User: The target is an F5/8 type C domain-containing protein from Panheteroptera, possibly just one domain of it: MDLINNISVSSVLNRDSKTFGKKNIIDGSSDTCWHSAEGTPQWVKFSFKEDVTIKGFEIQFQGGFAGKQCTFKNHTAHNEEEQFYSEDINGVQKFLLTKPMAGNIFSFHFETSTDFFGRIVIYGVKFLFDDS

The starting binder is an antibody Fv: VH: EVQLQESGPSLVKPSQTLSLTCSVTGDTVTNGYWSWIRKFPGNKLEYMGYIIVPGVTYYHPSLKSRISITRDTSKNQHYLQLSSVTTEDTATYYCANDGSGYWGEGTLVTVSA VL: DIVLTQSPATLSVTPGDSVSLSCRASQSISNKLHWYQQKSHESPRLLIKYASQRLSGIPSRFSGSGSGTDFTLSINSVETEDFGMYFCQQSEDEPKTFGGGTKLEIK

A model of the two together, with the target as the first chain:
């Protein structure tokens, strides 16, 4: 079930969208990734076809290019956001929000990276929806 | 701590292929971003190219016809091959992990008849 | 290719002196200029990223400034451990390129 309407990203390494483009974030393959360019912050923005309620998410980074100081933001209304801190590992990491967020436009912001040059590499993002 | 070490021959004859290995060791080894840089006599540095996950390479345009960077992630190694060398390829060759900002110790390669 | 010109080629100073090392780019590279140090018998080490952002663990006597085409690395009160080579590197455009280096040596 694909609830996501559109994805946008802050940058792509060498503008090589064929190799490292934004669609790799949700294609379900651990062999493909989004790779940002240099610099901080980096971000990923998701728009949904309809309003959703998100209670958490799973992210798989490439170790060495993981978000360190990260923020999840709801853009639909208000200044609703929550900071989270990821580990510098290759494995899938699960994050639960302190309160579910309802809306249709959300973003991840990676204020710092484990990479000295601020690069972020994500193999996949999966949202955890509230079933009520 | 992460350590990078170059290995390979120190002397190569003109027209042959220069082959170097970068071995990565340490408690916090990261895969994915491996670079080769060389320092010519006179301290001129050249960023030769790099390989990143899932195996995509980017090369300096002047080297593109002669260079190959490959990796073996199971051994935490990456490799440089530079074909058709001339005396102008004499340099100290470094591998680096760009994300850490540290380089290997470097290995001098002399191209001489 | 973007050419980076470092000057002077050599700086001879006494410990305690303050110095400035210059890096000039052949075209604008915004703030995407990084400074490396290579001490005798050591590998190069990143000191400053994005013109002015000092890495953790780098002494505060090191600072960077500039944008566009003109960049400066400053060392306030040089210490004996600071002698060695200093290189600038740009990451605005491919291929990534380095300056020719400045040797900081004891007078």

Where do they meet?

Expert: The site consists mostly of target loops, including Gln62 to Phe65, Asp88 to Asn90 and Thr114 to Phe117, along with Asn14, Glu38 and Arg119. The complexes are models and the outcomes are predicted from them, so neither is measured. H: and L: mark the binder's heavy and light chains, target residues have no prefix, and numbering is sequential along each chain. Each variant is compared with the baseline, the best design so far.

User: What does isoleucine in place of L:Ser91 do?

Expert: This CDR-L3 serine hydrogen-bonds to Glu38. The variant underperforms in silico, and its placement on the target is uncertain. A hydrocarbon side chain probably leaves the carboxylate short of a polar partner.

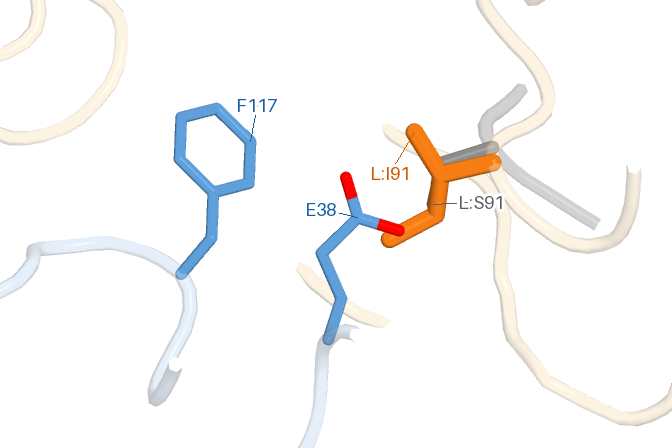
Isoleucine in place of L:Ser91 with Glu38 and Phe117, showing the old side chain in gray, the new one in orange and target residues in blue. Throughout, dashed lines are the polar contacts of just the one model drawn; the text goes by what most predictions agree on, which may be fewer bonds.

User: And valine in place of H:Gly99?

Expert: The glycine, in CDR-H3, forms a backbone-to-backbone hydrogen bond with Phe116. Predicted binding is weaker, with no reliable docking arrangement. Such a close approach may depend on glycine's small size or flexibility.

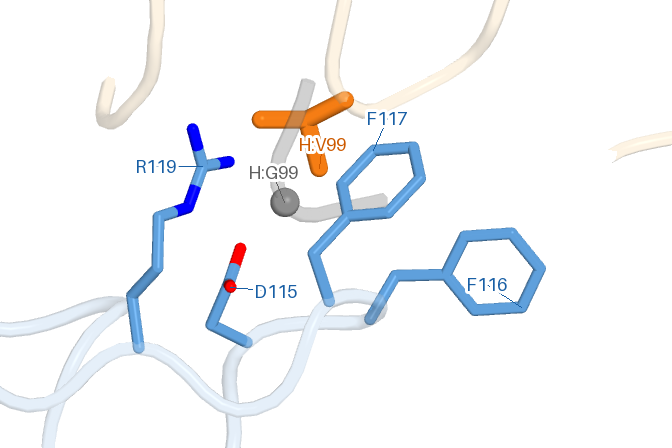
Valine in place of H:Gly99, with Asp115, Phe116, Phe117 and Arg119.

User: Next door, what about arginine in place of H:Ser100?

Expert: The serine only grazes Phe116. This variant is predicted to bind more tightly and becomes the baseline. Arginine rests against Gly64 and forms a salt bridge with Asp88, so the gain likely comes from reaching a charge that serine cannot.

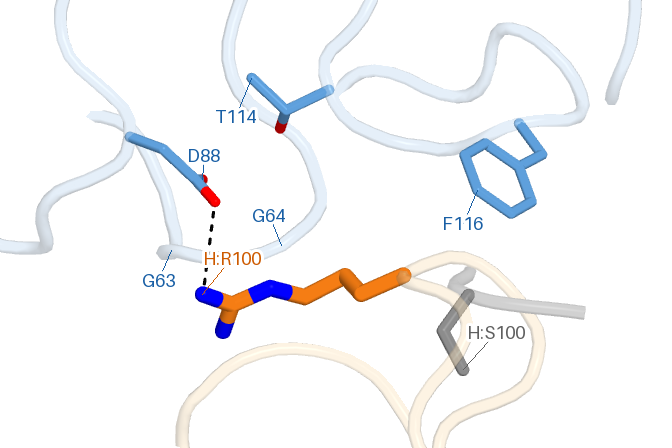
Arginine in place of H:Ser100, with Gly63, Gly64, Asp88, Thr114 and Phe116.

User: How does proline in place of H:Thr28 fare?

Expert: This CDR-H1 threonine brushes Asn90. The prediction is essentially unchanged, so threonine stays. Proline makes no consistent contact with the target, which suggests that the position contributes little.

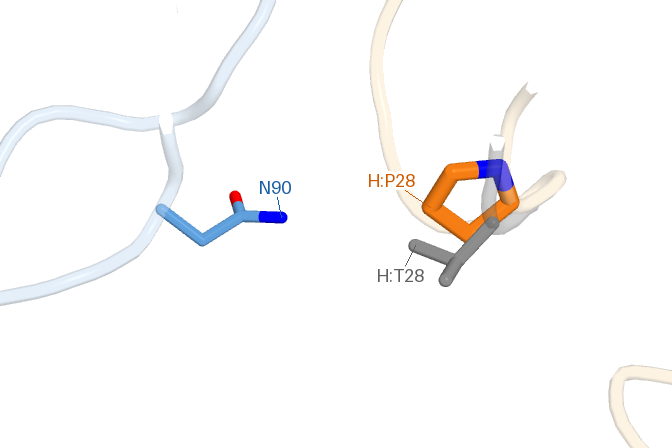
Proline in place of H:Thr28, with Asn90.

User: What about tyrosine in place of H:Gly99?

Expert: The glycine still has its backbone bond to Phe116. Tyrosine underperforms in silico, although it keeps that bond and lies against Gly64 and Phe65. The contacts don't explain the loss, but together with valine it suggests that the loop prefers glycine's compactness or freedom.

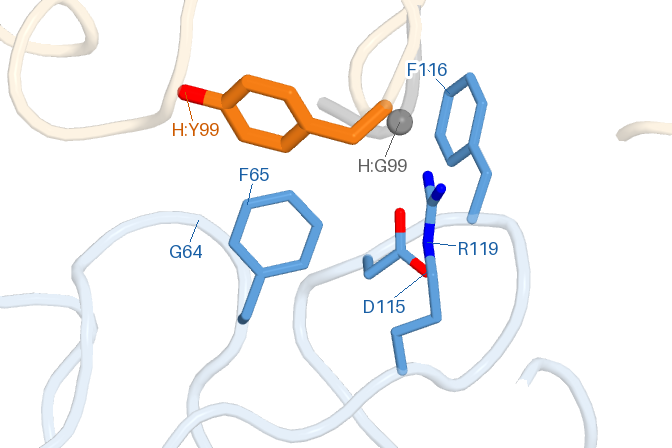
Tyrosine in place of H:Gly99, with Gly64, Phe65, Asp115, Phe116 and Arg119.

User: And threonine in place of H:Val29?

Expert: The valine, in CDR-H1, has no lasting contact with the target. Threonine outperforms it in silico and is carried forward. It lightly touches Gln62, Gly63, Gly64, Asp88 and Asn90, while H:Tyr33 loses its hydrogen bond to Arg119. A hydroxyl may suit this polar patch better than a methyl, though such faint contacts are thin evidence.

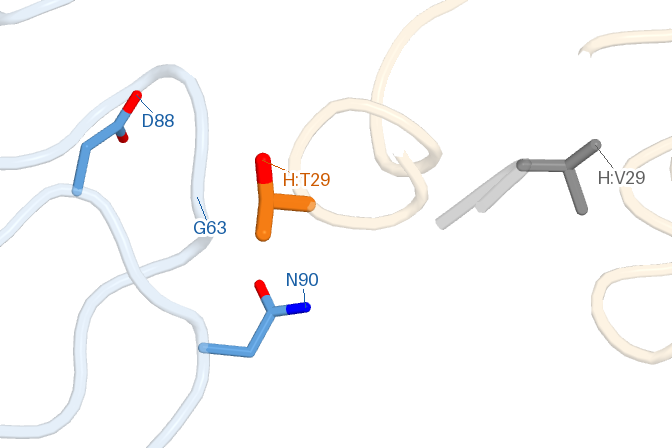
Threonine in place of H:Val29, with Gly63, Asp88 and Asn90, the old binder overlaid on the new pose.

User: What happens with phenylalanine in place of H:Val53?

Expert: This CDR-H2 valine nestles against Gln62 and Tyr123. The variant is predicted to bind more weakly. Phenylalanine contacts Tyr123 and hydrogen-bonds to it through the binder's backbone, but the Gln62 packing goes, as does the bond from H:Tyr50 to Asn14. The larger ring may push the loop out of position.

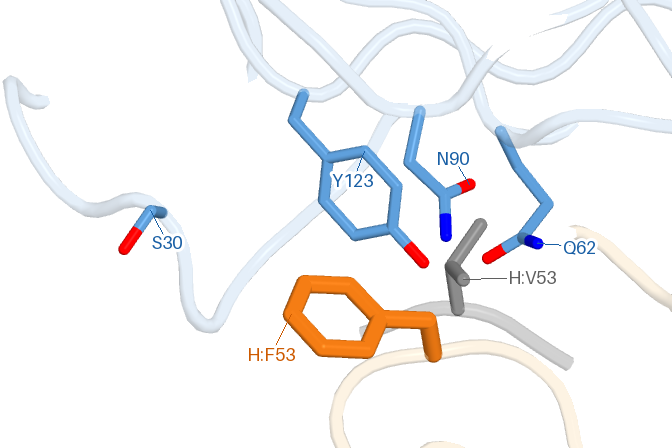
Phenylalanine in place of H:Val53, with Ser30, Gln62, Asn90 and Tyr123, the old binder overlaid on the new pose.

User: Suppose we combine isoleucine in place of H:Thr29 with serine in place of H:Arg100?

Expert: The threonine skims Gln62 to Gly64, Asp88 and Asn90, and the arginine pairs with Asp88. Modeled binding is far weaker, and no trustworthy pose emerges. Removing both polar groups near Asp88 is a plausible cause, but the substitutions' shares can't be separated.

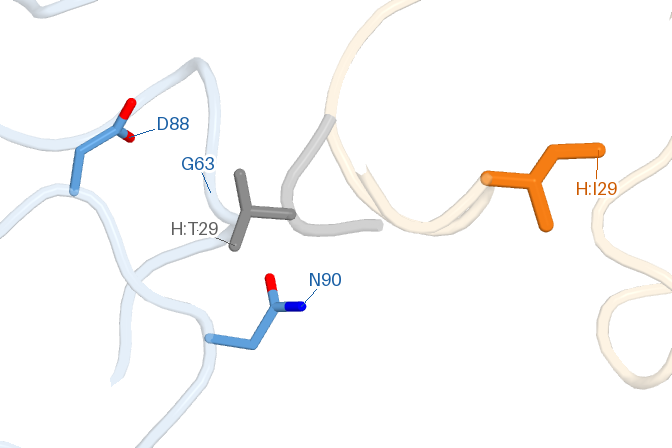
Isoleucine in place of H:Thr29, with Gly63, Asp88 and Asn90, the variant overlaid on the earlier design's pose.

User: How about asparagine in place of H:Pro54?

Expert: The proline sits against Asp31. This substitution underperforms in silico. Asparagine makes only glancing contact with Asp31, Cys33 and Tyr123, although H:Tyr33 regains its bond to Arg119. Proline's ring probably supplies both packing and a stiffer CDR-H2 turn.

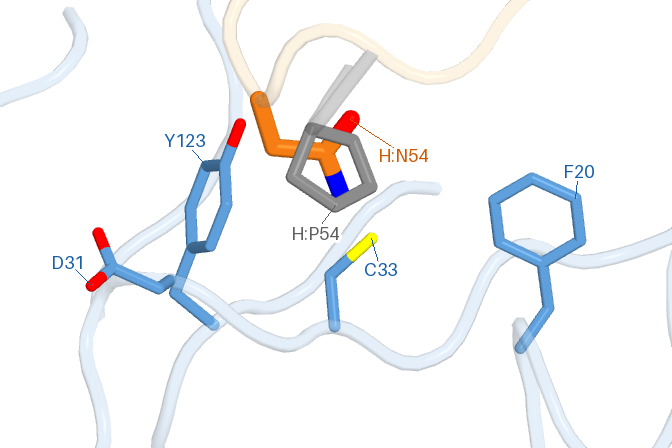
Asparagine in place of H:Pro54, with Phe20, Asp31, Cys33 and Tyr123.

User: And asparagine in place of H:Asp98?

Expert: The aspartate forms a salt bridge with Arg119 in the starting design, but in the baseline it just brushes Phe116 and Phe117. Weaker binding is predicted. Asparagine touches the same rings, and H:Tyr33 bonds to Arg119 again, so direct contacts don't account for the drop. The negative charge may help at a distance, near Arg119.

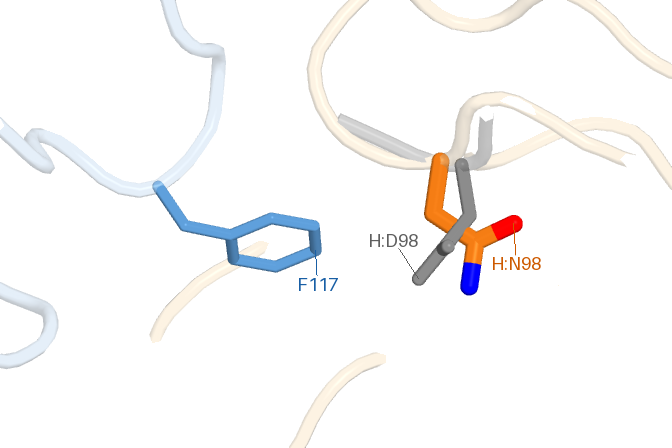
Asparagine in place of H:Asp98, with Phe117.

User: What about alanine in place of L:Lys49 together with arginine in place of L:Ser91?

Expert: The framework lysine hydrogen-bonds to the backbone of Phe116, and the serine to Glu38. The pair outperforms the baseline in silico, and both are kept. Alanine hardly reaches Phe116, while arginine lies against Glu38 and Phe117 and forms a salt bridge with Glu38. It also comes near the like charge of Arg119, as L:Lys96 ceases to. L:Tyr50 lets go of Glu38, and H:Thr29, H:Thr30 and H:Pro54 gain contacts. Charge pairing with Glu38 would fit the isoleucine result, but neither substitution is tested alone.

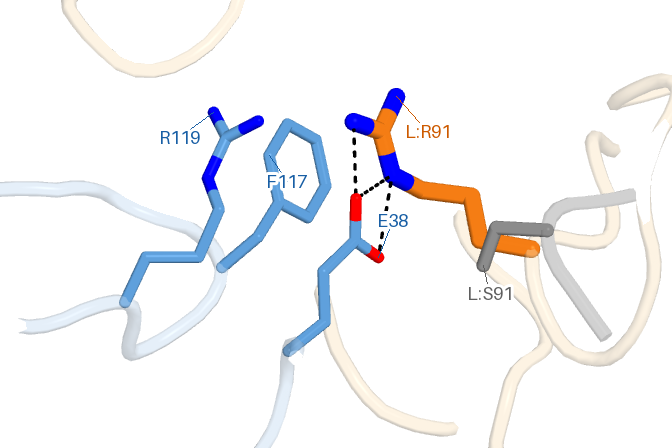
Arginine in place of L:Ser91, with Glu38, Phe117 and Arg119.

User: What do glycine in place of H:Thr30 and aspartate in place of H:Gly32 do together?

Expert: The threonine leans on Gly63 and Gly64, and the glycine grazes Gln62 and Phe65. Tighter binding is predicted, making this the baseline. The backbone of H:Gly30 hydrogen-bonds to Gln62 and Asn90, and that of H:Asp32 to Gln62. H:Asn31 also bonds to Gln62, and H:Thr29 settles against Gly63 and Asp88 while losing a backbone bond to Asn90. Some CDR-H2 packing goes too. The pair seems to reshape CDR-H1 around Gln62, with neither earning the credit alone.

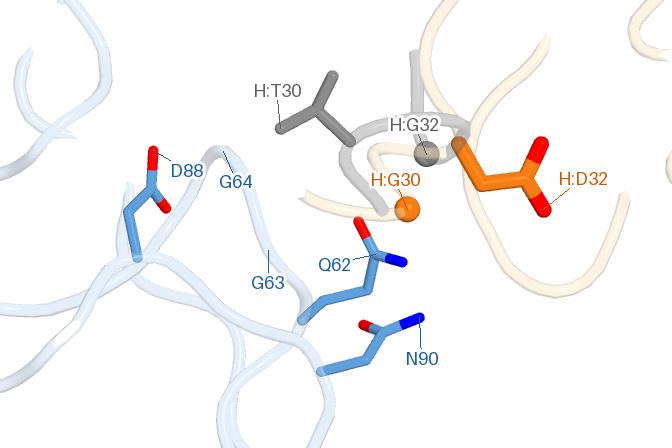
Glycine in place of H:Thr30 and aspartate in place of H:Gly32, with Gln62, Gly63, Gly64, Asp88 and Asn90.

User: And proline in place of H:Thr29 with serine in place of H:Gly101?

Expert: The threonine rests on Gly63 and Asp88, and the glycine scarcely meets Phe116. This variant underperforms by a wide margin in silico. Proline only brushes Asn90, and serine adds no real contact. H:Asn31 loses its bonds to Gln62 and Gly63, even as H:Arg100 regains a salt bridge with Asp88. Proline may distort CDR-H1, though the serine could also be responsible.

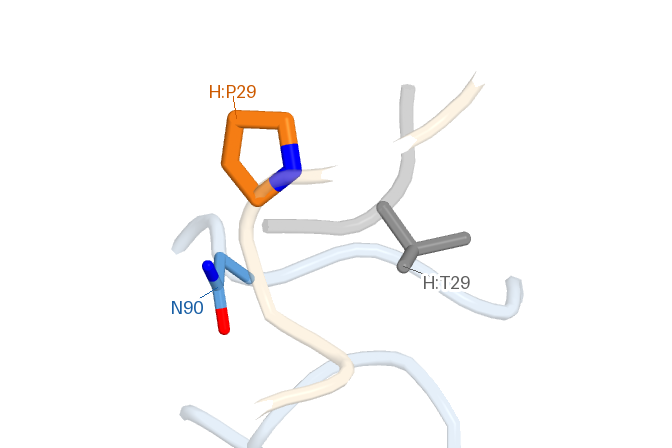
Proline in place of H:Thr29, with Asn90, the old binder overlaid on the new pose.

User: What about aspartate in place of H:Gly30?

Expert: The glycine's backbone bonds to Gln62 and Asn90. The variant performs about equally in silico, so glycine stays. Aspartate keeps the backbone bond to Gln62 and packs against Asn90, while H:Asn31 and H:Asp32 lose their bonds to Gln62. The new packing may offset those losses.

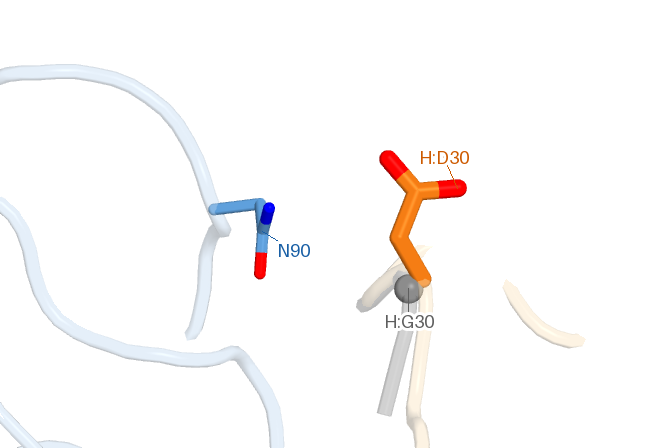
Aspartate in place of H:Gly30, with Asn90.

User: Which design comes out best overall?

Expert: It carries H:Thr29, H:Gly30, H:Asp32, H:Arg100, L:Ala49 and L:Arg91. It is predicted to bind far more tightly than the starting design, with a confidently modeled interface: VH: EVQLQESGPSLVKPSQTLSLTCSVTGDTTGNDYWSWIRKFPGNKLEYMGYIIVPGVTYYHPSLKSRISITRDTSKNQHYLQLSSVTTEDTATYYCANDGRGYWGEGTLVTVSA VL: DIVLTQSPATLSVTPGDSVSLSCRASQSISNKLHWYQQKSHESPRLLIAYASQRLSGIPSRFSGSGSGTDFTLSINSVETEDFGMYFCQQREDEPKTFGGGTKLEIK

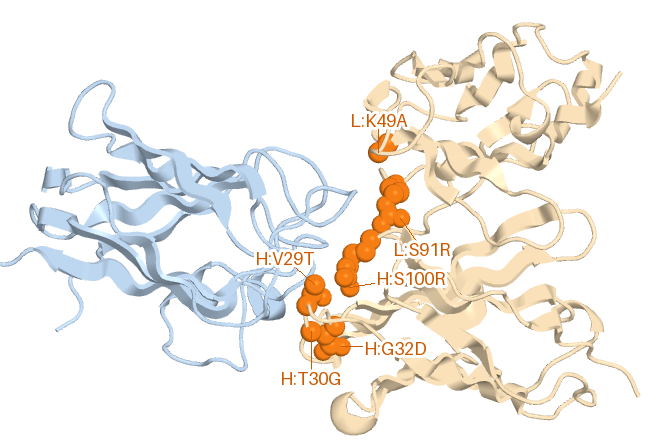
The whole final complex, with the target in pale blue, the binder in pale orange and side chains that differ from the start as orange spheres.

User: So what does this target want from a binder?

Expert: The predictions favor a close, polar fit of CDR-H1 against Gln62 to Gly64, Asp88 and Asn90, with threonine at H:29, asparagine at H:31 and backbone hydrogen bonds from H:30, where glycine or aspartate serves. They also favor arginine near the target's acids: at L:91 beside Glu38, as tested with L:Ala49, and at H:100, although its Asp88 bridge comes and goes and is not a steady feature of the final model.

Aromatic and aliphatic side chains cover the target's rings. H:Tyr33 and H:Ile52 meet Phe65, H:Val53 meets Tyr123, and L:His34, L:Leu46, L:Tyr50 and L:Leu55 surround Phe116 and Phe117. Most of these are never varied, so their importance is inferred from the models.

The predictions argue against bulk at H:Gly99 or H:Val53, a hydrophobic side chain at L:91, removing the charge of H:Asp98 or the ring of H:Pro54, and, on paired evidence only, isoleucine or proline at H:29.